# Editing a minibinder against a polymerase beta nucleotidyltransferase domain

The surface covered by this binder is a patchwork of loops, short strands and helices, with hydrophobic side chains lying among acidic and basic ones. It belongs to a polymerase beta nucleotidyltransferase domain-containing protein from the Microgenomates group.

Target sequence: MEFQKLVKQLRELNLPEGEYVVVGSGALAARGMREANDLDILVTKHLWDSLASNYKVEITPEGIENINLGDIQILGKGSVFSDESIADLQTLIQTTEAVEGIRFISLPYLKKFKQKLGREKDLKDIKLIDNYLRDSSRSSE

Starting binder, 64 residues: SLDLNEYAPGYRATILANQRDYIRRRYAGNDSPEARAGRRADLAKLRALVERYPQYAPGLELPQ

In silico complex, binder last:
Amino acid sequence: MEFQKLVKQLRELNLPEGEYVVVGSGALAARGMREANDLDILVTKHLWDSLASNYKVEITPEGIENINLGDIQILGKGSVFSDESIADLQTLIQTTEAVEGIRFISLPYLKKFKQKLGREKDLKDIKLIDNYLRDSSRSSE
Amino acid sequence: SLDLNEYAPGYRATILANQRDYIRRRYAGNDSPEARAGRRADLAKLRALVERYPQYAPGLELPQ
């Protein structure tokens, strides 16, 4: 899916500033590293409670609560991105990188979460992240 | 169709704990006959998964 279509859907939700961060493959798509089919969003408890009062909460086979809003997936309890041993939500928000005015998880934190998941597709994404960070470091020499 | 072997070994235990914690949340405060039956069915599935993967469930307490 084109990244601009995903961004348009996210903007139409009018999510409060400072209460969400885009995680998962959307952060790769924002940098043109690969396409994404959805945007996974981690939100504050305050924003989660507000959304859950208006939208259906579903559960994935992995035991992750989510709210599906078109191609936007709001992630709740059970998500790997909620693992505070890696980073709490405020840390994730404070270290975001902005692309087109949208706050995305930093690649170093995204790598740590993907290392924890450890699926074949996550390992491929880690290689993309490593290559991107190496190339960016070399270019800034 | 959950396949724990897709995930890193250290995360497999987290998935089992997530399943238990979800069952607790789903049925919290609901003591109806339908909820009791649903809870028993969900716990039976989790026990079967734990029996298949006991190495990822050390110390995982399953509610009655």

The binder meets this surface with its N-terminal loop and first helix, reaching from the target's Pro61 and Glu62 to its Lys116, Leu117 and Arg119. Each mutant is built on the running best and compared with it. All structures and effects on binding are computed, not measured.

## Arginine in place of Tyr11

Arginine in place of the binder's Tyr11, compared with the running best, is predicted to reduce affinity. The tyrosine, in the first helix, lies against target Val80, Lys116 and Leu117, whereas the mutant cannot be placed reliably. A flexible cation probably suits this largely hydrophobic patch less well than a ring.

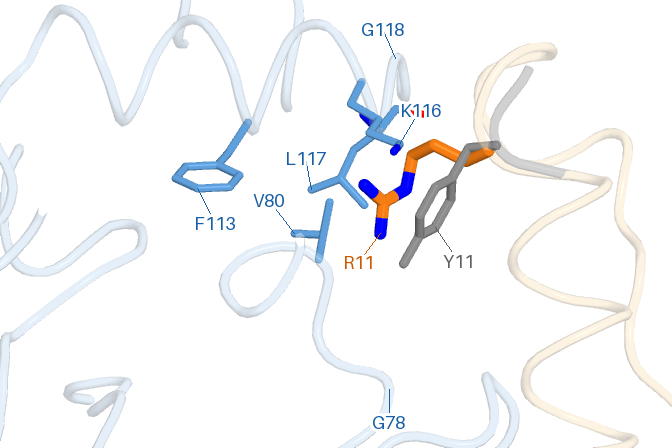
Binder position 11 overlaid on the earlier pose, with the old tyrosine gray, the new arginine orange, and target residues including Val80, Lys116 and Leu117 blue. Here and below, any dashes link polar atoms that lie close in one sampled model; the description keeps to bonds found in a majority of the models.

## Arginine in place of Ala8

What arginine in place of the binder's Ala8 does to predicted binding is weaken it. This loop alanine forms a backbone-to-backbone hydrogen bond with target Leu117, and with arginine the docking becomes uncertain. Such a close approach may leave little room for a long side chain.

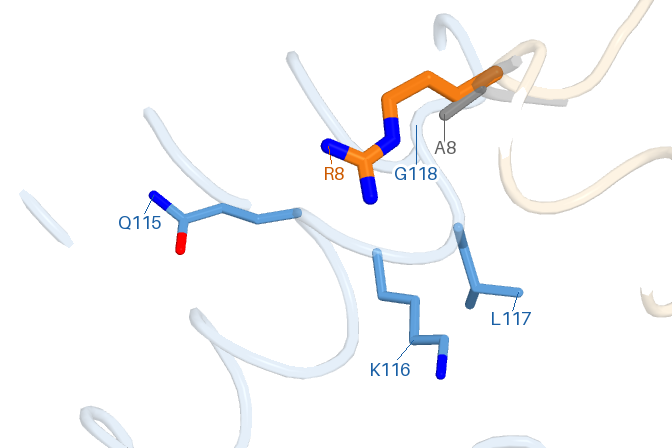
Arginine replacing binder Ala8, beside target Lys116, Leu117 and Gly118.

## Arginine in place of Ala8, valine in place of Ile15

Against the target, arginine at binder position 8 with valine at 15 makes for a worse predicted binder. Ile15, in the first helix, only grazes target Glu62, and no dependable arrangement emerges for the mutant. Arginine alone is already unfavorable, so this says little about valine.

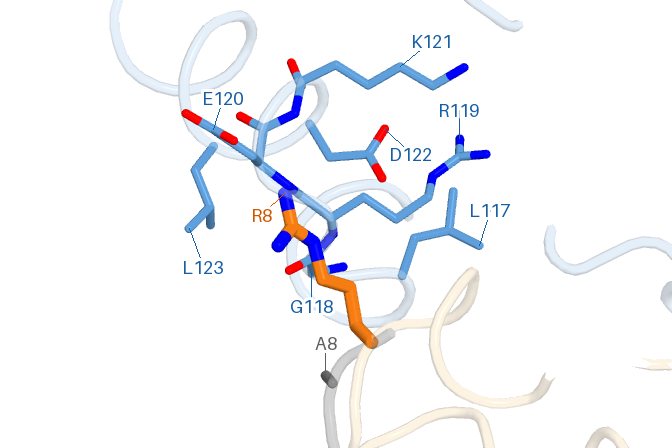
Arginine replacing binder Ala8, overlaid on the earlier pose near target Leu117, Gly118 and Arg119.

## Histidine in place of Asn18, leucine in place of Gln19, glutamate in place of Arg25

These three edits to the binder's first helix are predicted to enhance affinity. Like the asparagine, His18 rests against target Gly63 and Gly78, but its hydrogen bond goes to the backbone of Gly63 instead of Gly78. Leu19 trades a hydrogen bond to the target's Pro61 backbone for packing against Glu62, while binder Tyr7 stops packing there.

Binder Arg25 pairs with target Glu65 but sits close to the like-charged Lys77; glutamate forms a salt bridge with that lysine instead. Relief of repulsion is plausible, though no edit can be credited alone. All three are carried forward.

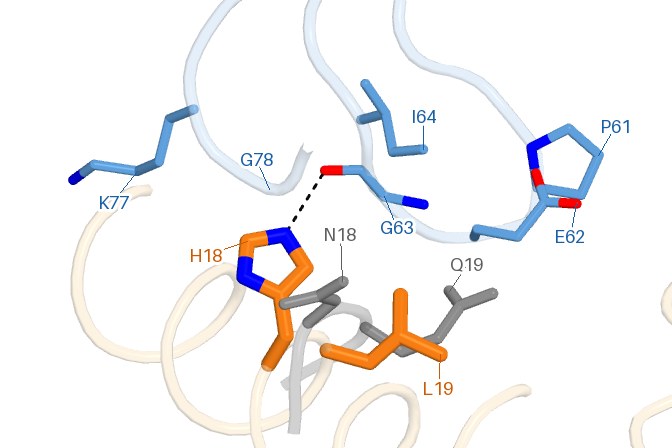
Histidine and leucine replacing binder Asn18 and Gln19, near target Pro61, Glu62, Gly63 and Gly78.

## Tryptophan in place of Glu6 and Tyr11, glutamine in place of His18

Tryptophan at binder positions 6 and 11, with glutamine at 18, weakens modelled binding greatly. The original residues touch target Arg119, the Val80 patch and the two glycines, respectively, and the mutant has no clear placement. The large indoles may crowd the interface, but the effects cannot be separated.

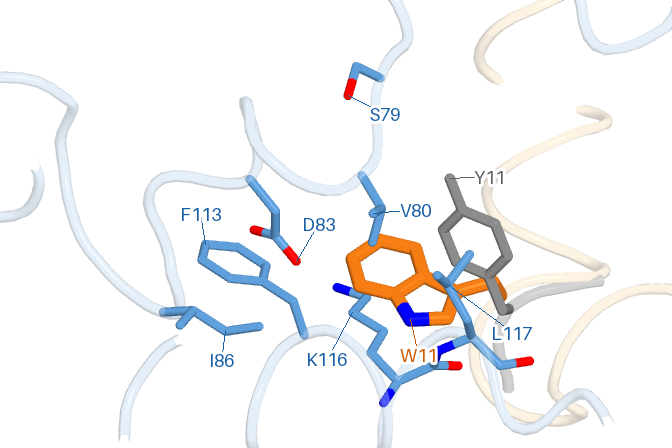
Tryptophan replacing binder Tyr11, overlaid on the earlier pose near target Val80, Lys116 and Leu117.

## Glutamine in place of Glu6

Glutamine in place of the binder's Glu6 makes for a better predicted binder. Both loop residues lie against target Arg119, and binder Tyr7 now regains its packing with target Glu62. The glutamate has no salt bridge to lose, and neutralizing it may help the loop settle near acidic Glu62. Gln6 joins the running best.

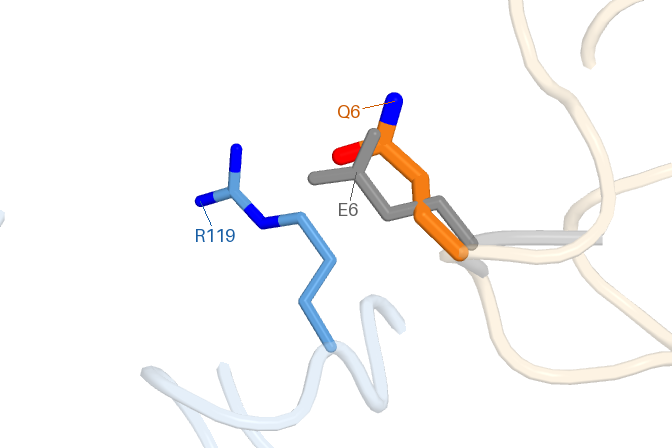
Glutamine replacing binder Glu6, beside target Arg119.

## Aspartate in place of Leu2

Aspartate in place of the binder's Leu2 is predicted to reduce affinity sharply. The leucine, near the start of the loop, covers target Pro61 and Glu62; the mutant's position is unresolved. Aspartate probably both sacrifices hydrophobic contact with the proline and repels the glutamate.

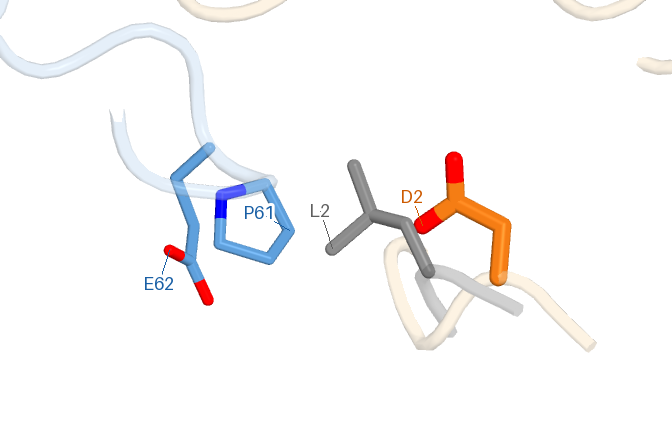
Aspartate replacing binder Leu2, beside target Pro61 and Glu62.

## Valine in place of Gln6, phenylalanine in place of Ile15

What valine at binder position 6 and phenylalanine at 15 do to computed binding is reduce it severely. Gln6 touches target Arg119, and Ile15 by now rests against target Glu62, but the mutant docks without certainty. Either a shortened side chain or an oversized ring could be responsible.

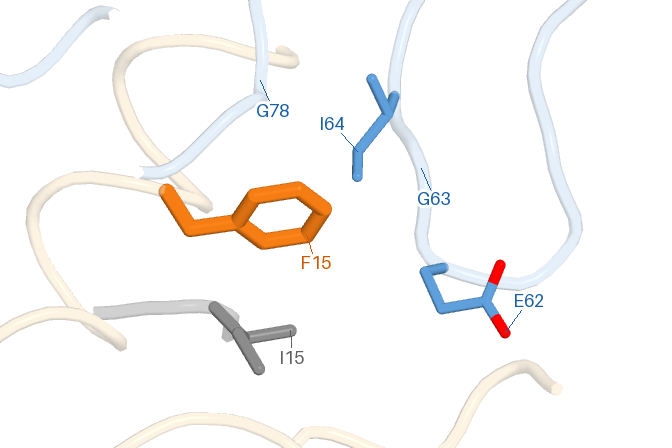
Phenylalanine replacing binder Ile15, near target Glu62, Gly63 and Gly78.

## Arginine in place of Ala8, glutamine in place of Leu19

Arginine at binder position 8 with glutamine restored at 19 makes for a far worse predicted binder. With no trustworthy pose, neither Ala8's bond to target Leu117 nor Leu19's contact with target Glu62 can be followed. Given arginine's earlier effect, the loss does not establish leucine's worth.

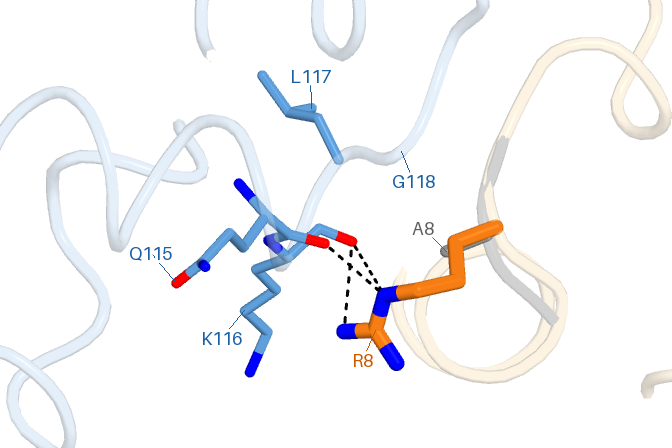
Arginine replacing binder Ala8, near target Gln115, Lys116 and Leu117.

## Phenylalanine in place of Tyr7, tryptophan in place of Tyr22

Phenylalanine at binder position 7 with tryptophan at 22 is predicted to reduce affinity. In the loop, Phe7 still nestles among target Glu62, Leu117 and Arg119, but lacks the hydroxyl that hydrogen-bonds to Glu62. In the helix, Trp22 keeps contact with target Ile59 and adds a hydrogen bond to Glu65, while binder Ile15 leaves target Glu62. The losses around Glu62 may outweigh the new bond.

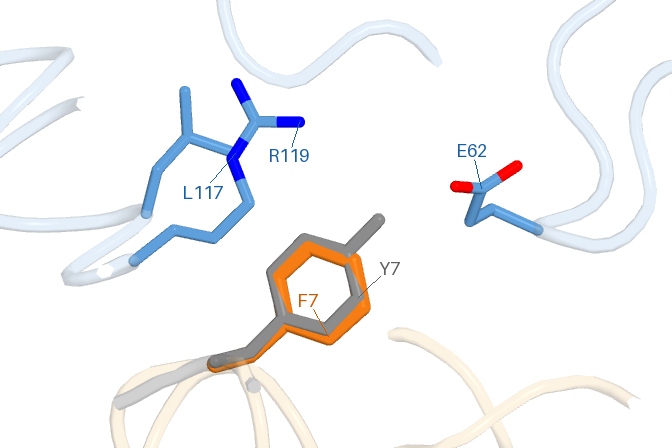
Phenylalanine replacing binder Tyr7, among target Glu62, Leu117 and Arg119.

## Tyrosine in place of Leu2 and Gln6

Tyrosine at binder positions 2 and 6 lowers modelled binding greatly. Leu2's contacts with target Pro61 and Glu62, and Gln6's with Arg119, give way to an ill-defined complex. The loop may not accommodate the rings, although either one could be the cause.

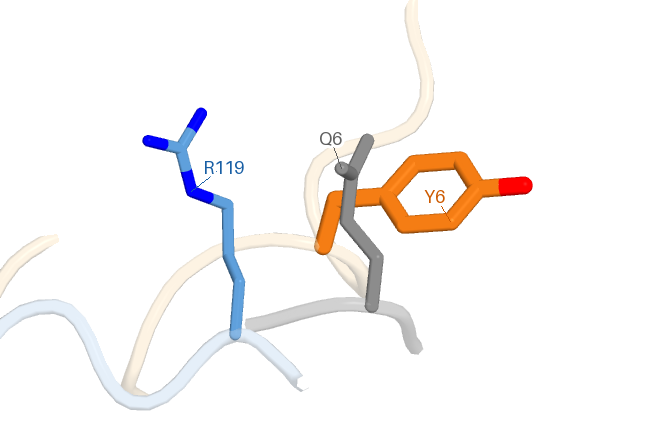
Tyrosine replacing binder Gln6, beside target Arg119.

## Threonine in place of Leu2, proline in place of Leu19

Against the target, threonine at binder position 2 with proline at 19 makes for a much poorer predicted binder. Both leucines touch target Glu62, and the mutant finds no reliable seat. Threonine offers less hydrophobic surface, while proline lacks the amide hydrogen a helix needs; either could matter.

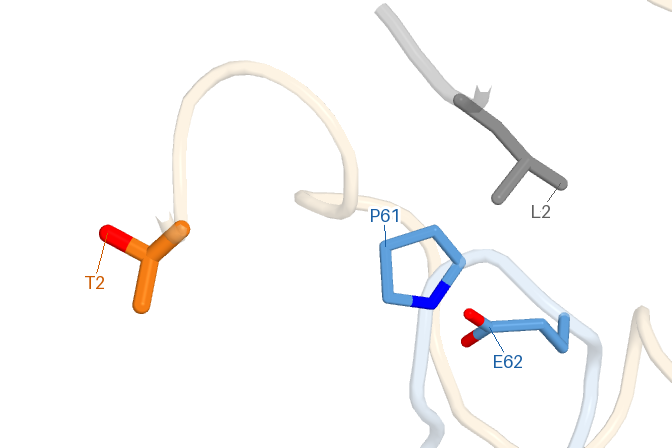
Threonine replacing binder Leu2, overlaid on the earlier pose beside target Pro61 and Glu62.

## Valine in place of Ala8, tryptophan in place of Tyr22

Valine at binder position 8 with tryptophan at 22 is predicted to reduce affinity steeply. The old residues meet target Leu117 and Ile59, and the mutant's docking is doubtful. Because Trp22 appears earlier in a well-defined complex, suspicion leans toward the branched valine crowding the backbone hydrogen bond.

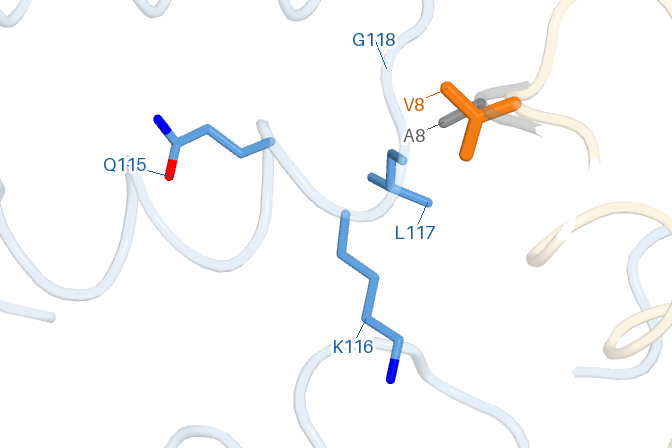
Valine replacing binder Ala8, near target Lys116, Leu117 and Gly118.

## Threonine in place of Tyr11

What threonine in place of the binder's Tyr11 does to predicted binding is weaken it drastically. Threonine hydrogen-bonds to the backbone of target Lys116 but gives up the ring's packing across Val80, Lys116 and Leu117. As with arginine, the result suggests that the ring's broad contact is what counts.

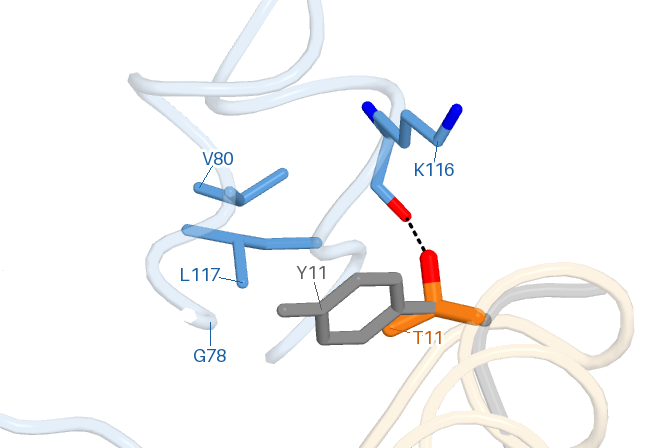
Threonine replacing binder Tyr11, near target Val80, Lys116 and Leu117.

## Glutamate in place of Thr14, aspartate in place of Pro63

Glutamate at binder position 14 with aspartate at 63 makes for a better predicted binder. Thr14, in the first helix, has no lasting target contact, whereas Glu14 forms a salt bridge with target Lys116, despite the like-charged Asp83 nearby. Binder position 63, in the C-terminal loop, has no steady contact either way. The bridge is the likelier explanation, though it is not isolated. Both edits are kept.

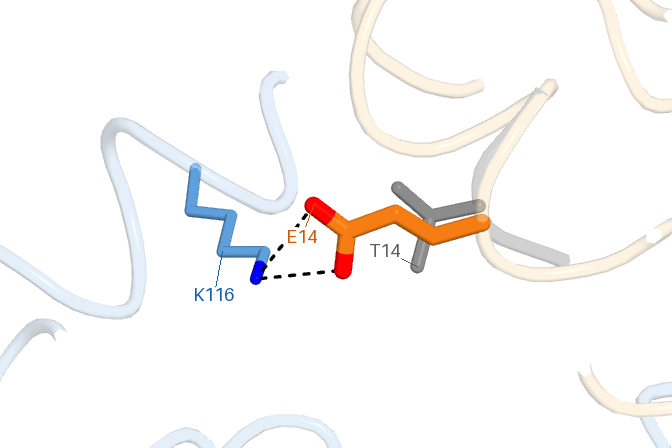
Glutamate replacing binder Thr14, beside target Lys116.

## Arginine in place of Ala8, valine in place of Ile15, alongside Glu14

On the updated running best, arginine at binder position 8 with valine at 15 is predicted to reduce affinity greatly. Arg8 retains the backbone bond to target Leu117 and adds a hydrogen bond to the Lys116 backbone, while Val15 touches target Glu62 as isoleucine does. These contacts do not explain the loss, though it matches arginine's earlier showing.

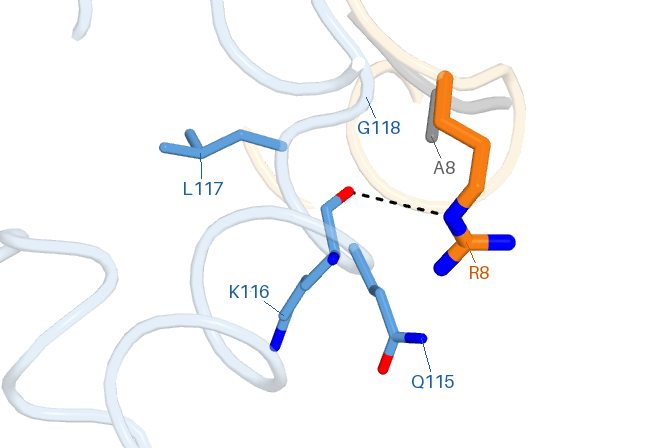
Arginine replacing binder Ala8, beside target Gln115, Lys116, Leu117 and Gly118.

## Alanine in place of Arg12, valine in place of Ile15

Alanine at binder position 12 with valine at 15 improves computed binding. Neither residue at helix position 12 holds a steady target contact, Val15 stays against target Glu62, and binder Tyr22 loses its contacts with target Ile59 and Glu65. The gain is not evident from the contacts. It does show valine is tolerated, pointing to arginine in the previous mutant. Both edits are carried forward.

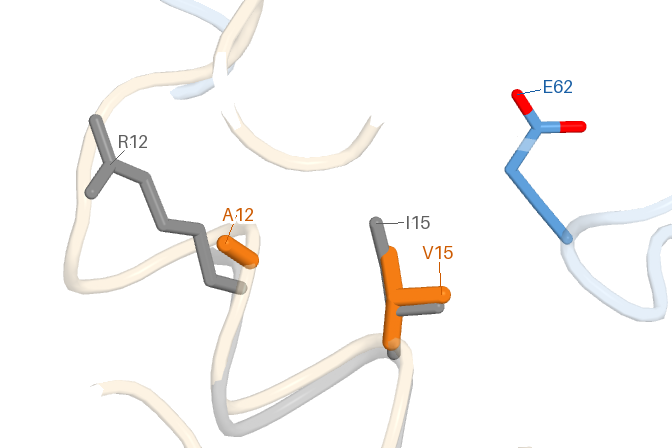
Alanine and valine replacing binder Arg12 and Ile15, shown with target Glu62.

## Histidine in place of Gln6, glutamate in place of Tyr7, tyrosine in place of Glu25

These three edits make for a far worse predicted binder, with no settled placement. They alter the binder's contact with target Arg119, remove the ring that bonds to target Glu62, and remove the charge paired with target Lys77. Glu7 may also repel Glu62, but the blame cannot be apportioned.

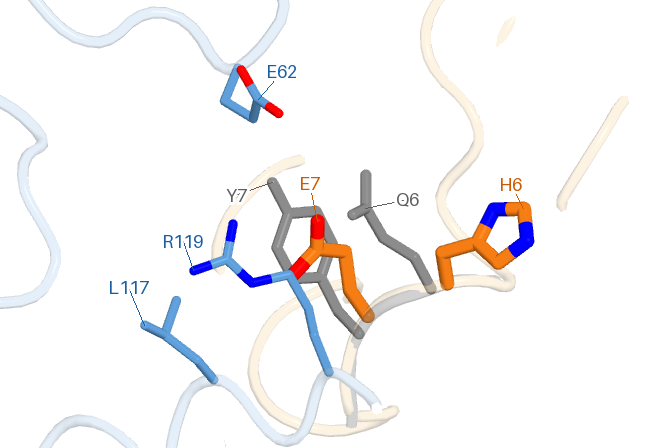
Histidine and glutamate replacing binder Gln6 and Tyr7, overlaid on the earlier pose near target Glu62, Leu117 and Arg119.

## Phenylalanine in place of Leu19

Phenylalanine in place of the binder's Leu19 is predicted to reduce affinity sharply. The ring lies against target Gly63 instead of Glu62, and binder Tyr22 regains contact with target Ile59 and Glu65. The larger side chain may nudge the helix into a less favorable fit.

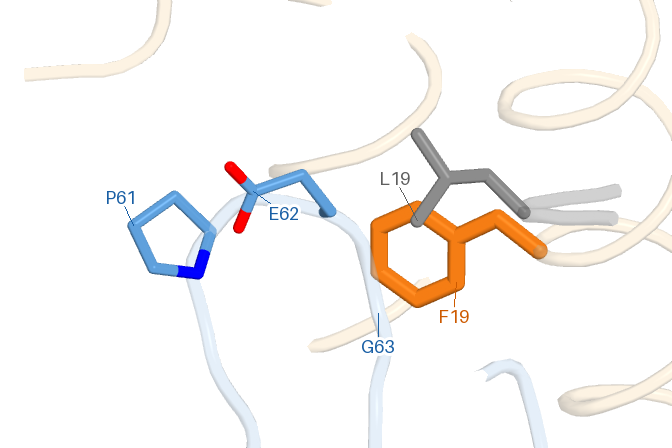
Phenylalanine replacing binder Leu19, near target Pro61, Glu62 and Gly63.

## What the target wants from a binder

The best design overall carries Gln6, Ala12, Glu14, Val15, His18, Leu19, Glu25 and Asp63. It has a confidently modelled interface and is predicted to bind far better than the starting design.

Final binder: SLDLNQYAPGYAAEVLAHLRDYIRERYAGNDSPEARAGRRADLAKLRALVERYPQYAPGLELDQ

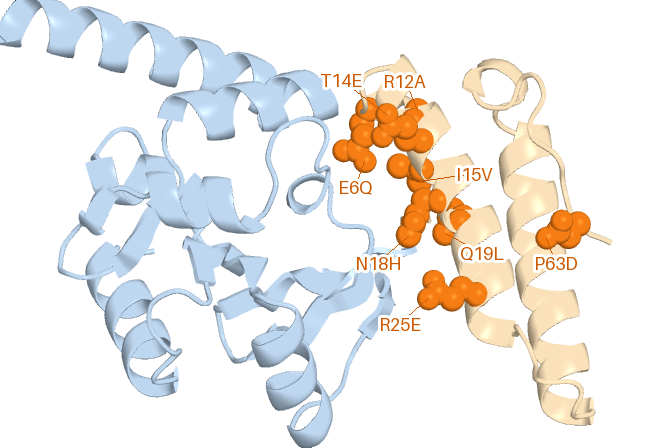
The final complex, with the target pale blue, the binder pale orange, and side chains that differ from the start as orange spheres.

In the binder's loop, the predictions favor hydrophobic Leu2 over target Pro61, neutral Gln6 beside target Arg119, and Tyr7 with its hydroxyl on target Glu62. Position 8 does best as a small alanine, its backbone bonded to target Leu117.

Along the helix, they favor the Tyr11 ring on target Val80, Lys116 and Leu117, modest aliphatic residues at 15 and 19 against target Glu62, and His18 over the target's glycines. Glutamates at 14 and 25 pair with target Lys116 and Lys77. Support for positions 14, 15, 18 and 25 comes only from combined edits.

The clearest things to avoid are aspartate at binder position 2, arginine at 8, arginine or threonine at 11, and phenylalanine at 19. In these models, a new hydrogen bond does not make up for the loss of a well-fitted ring.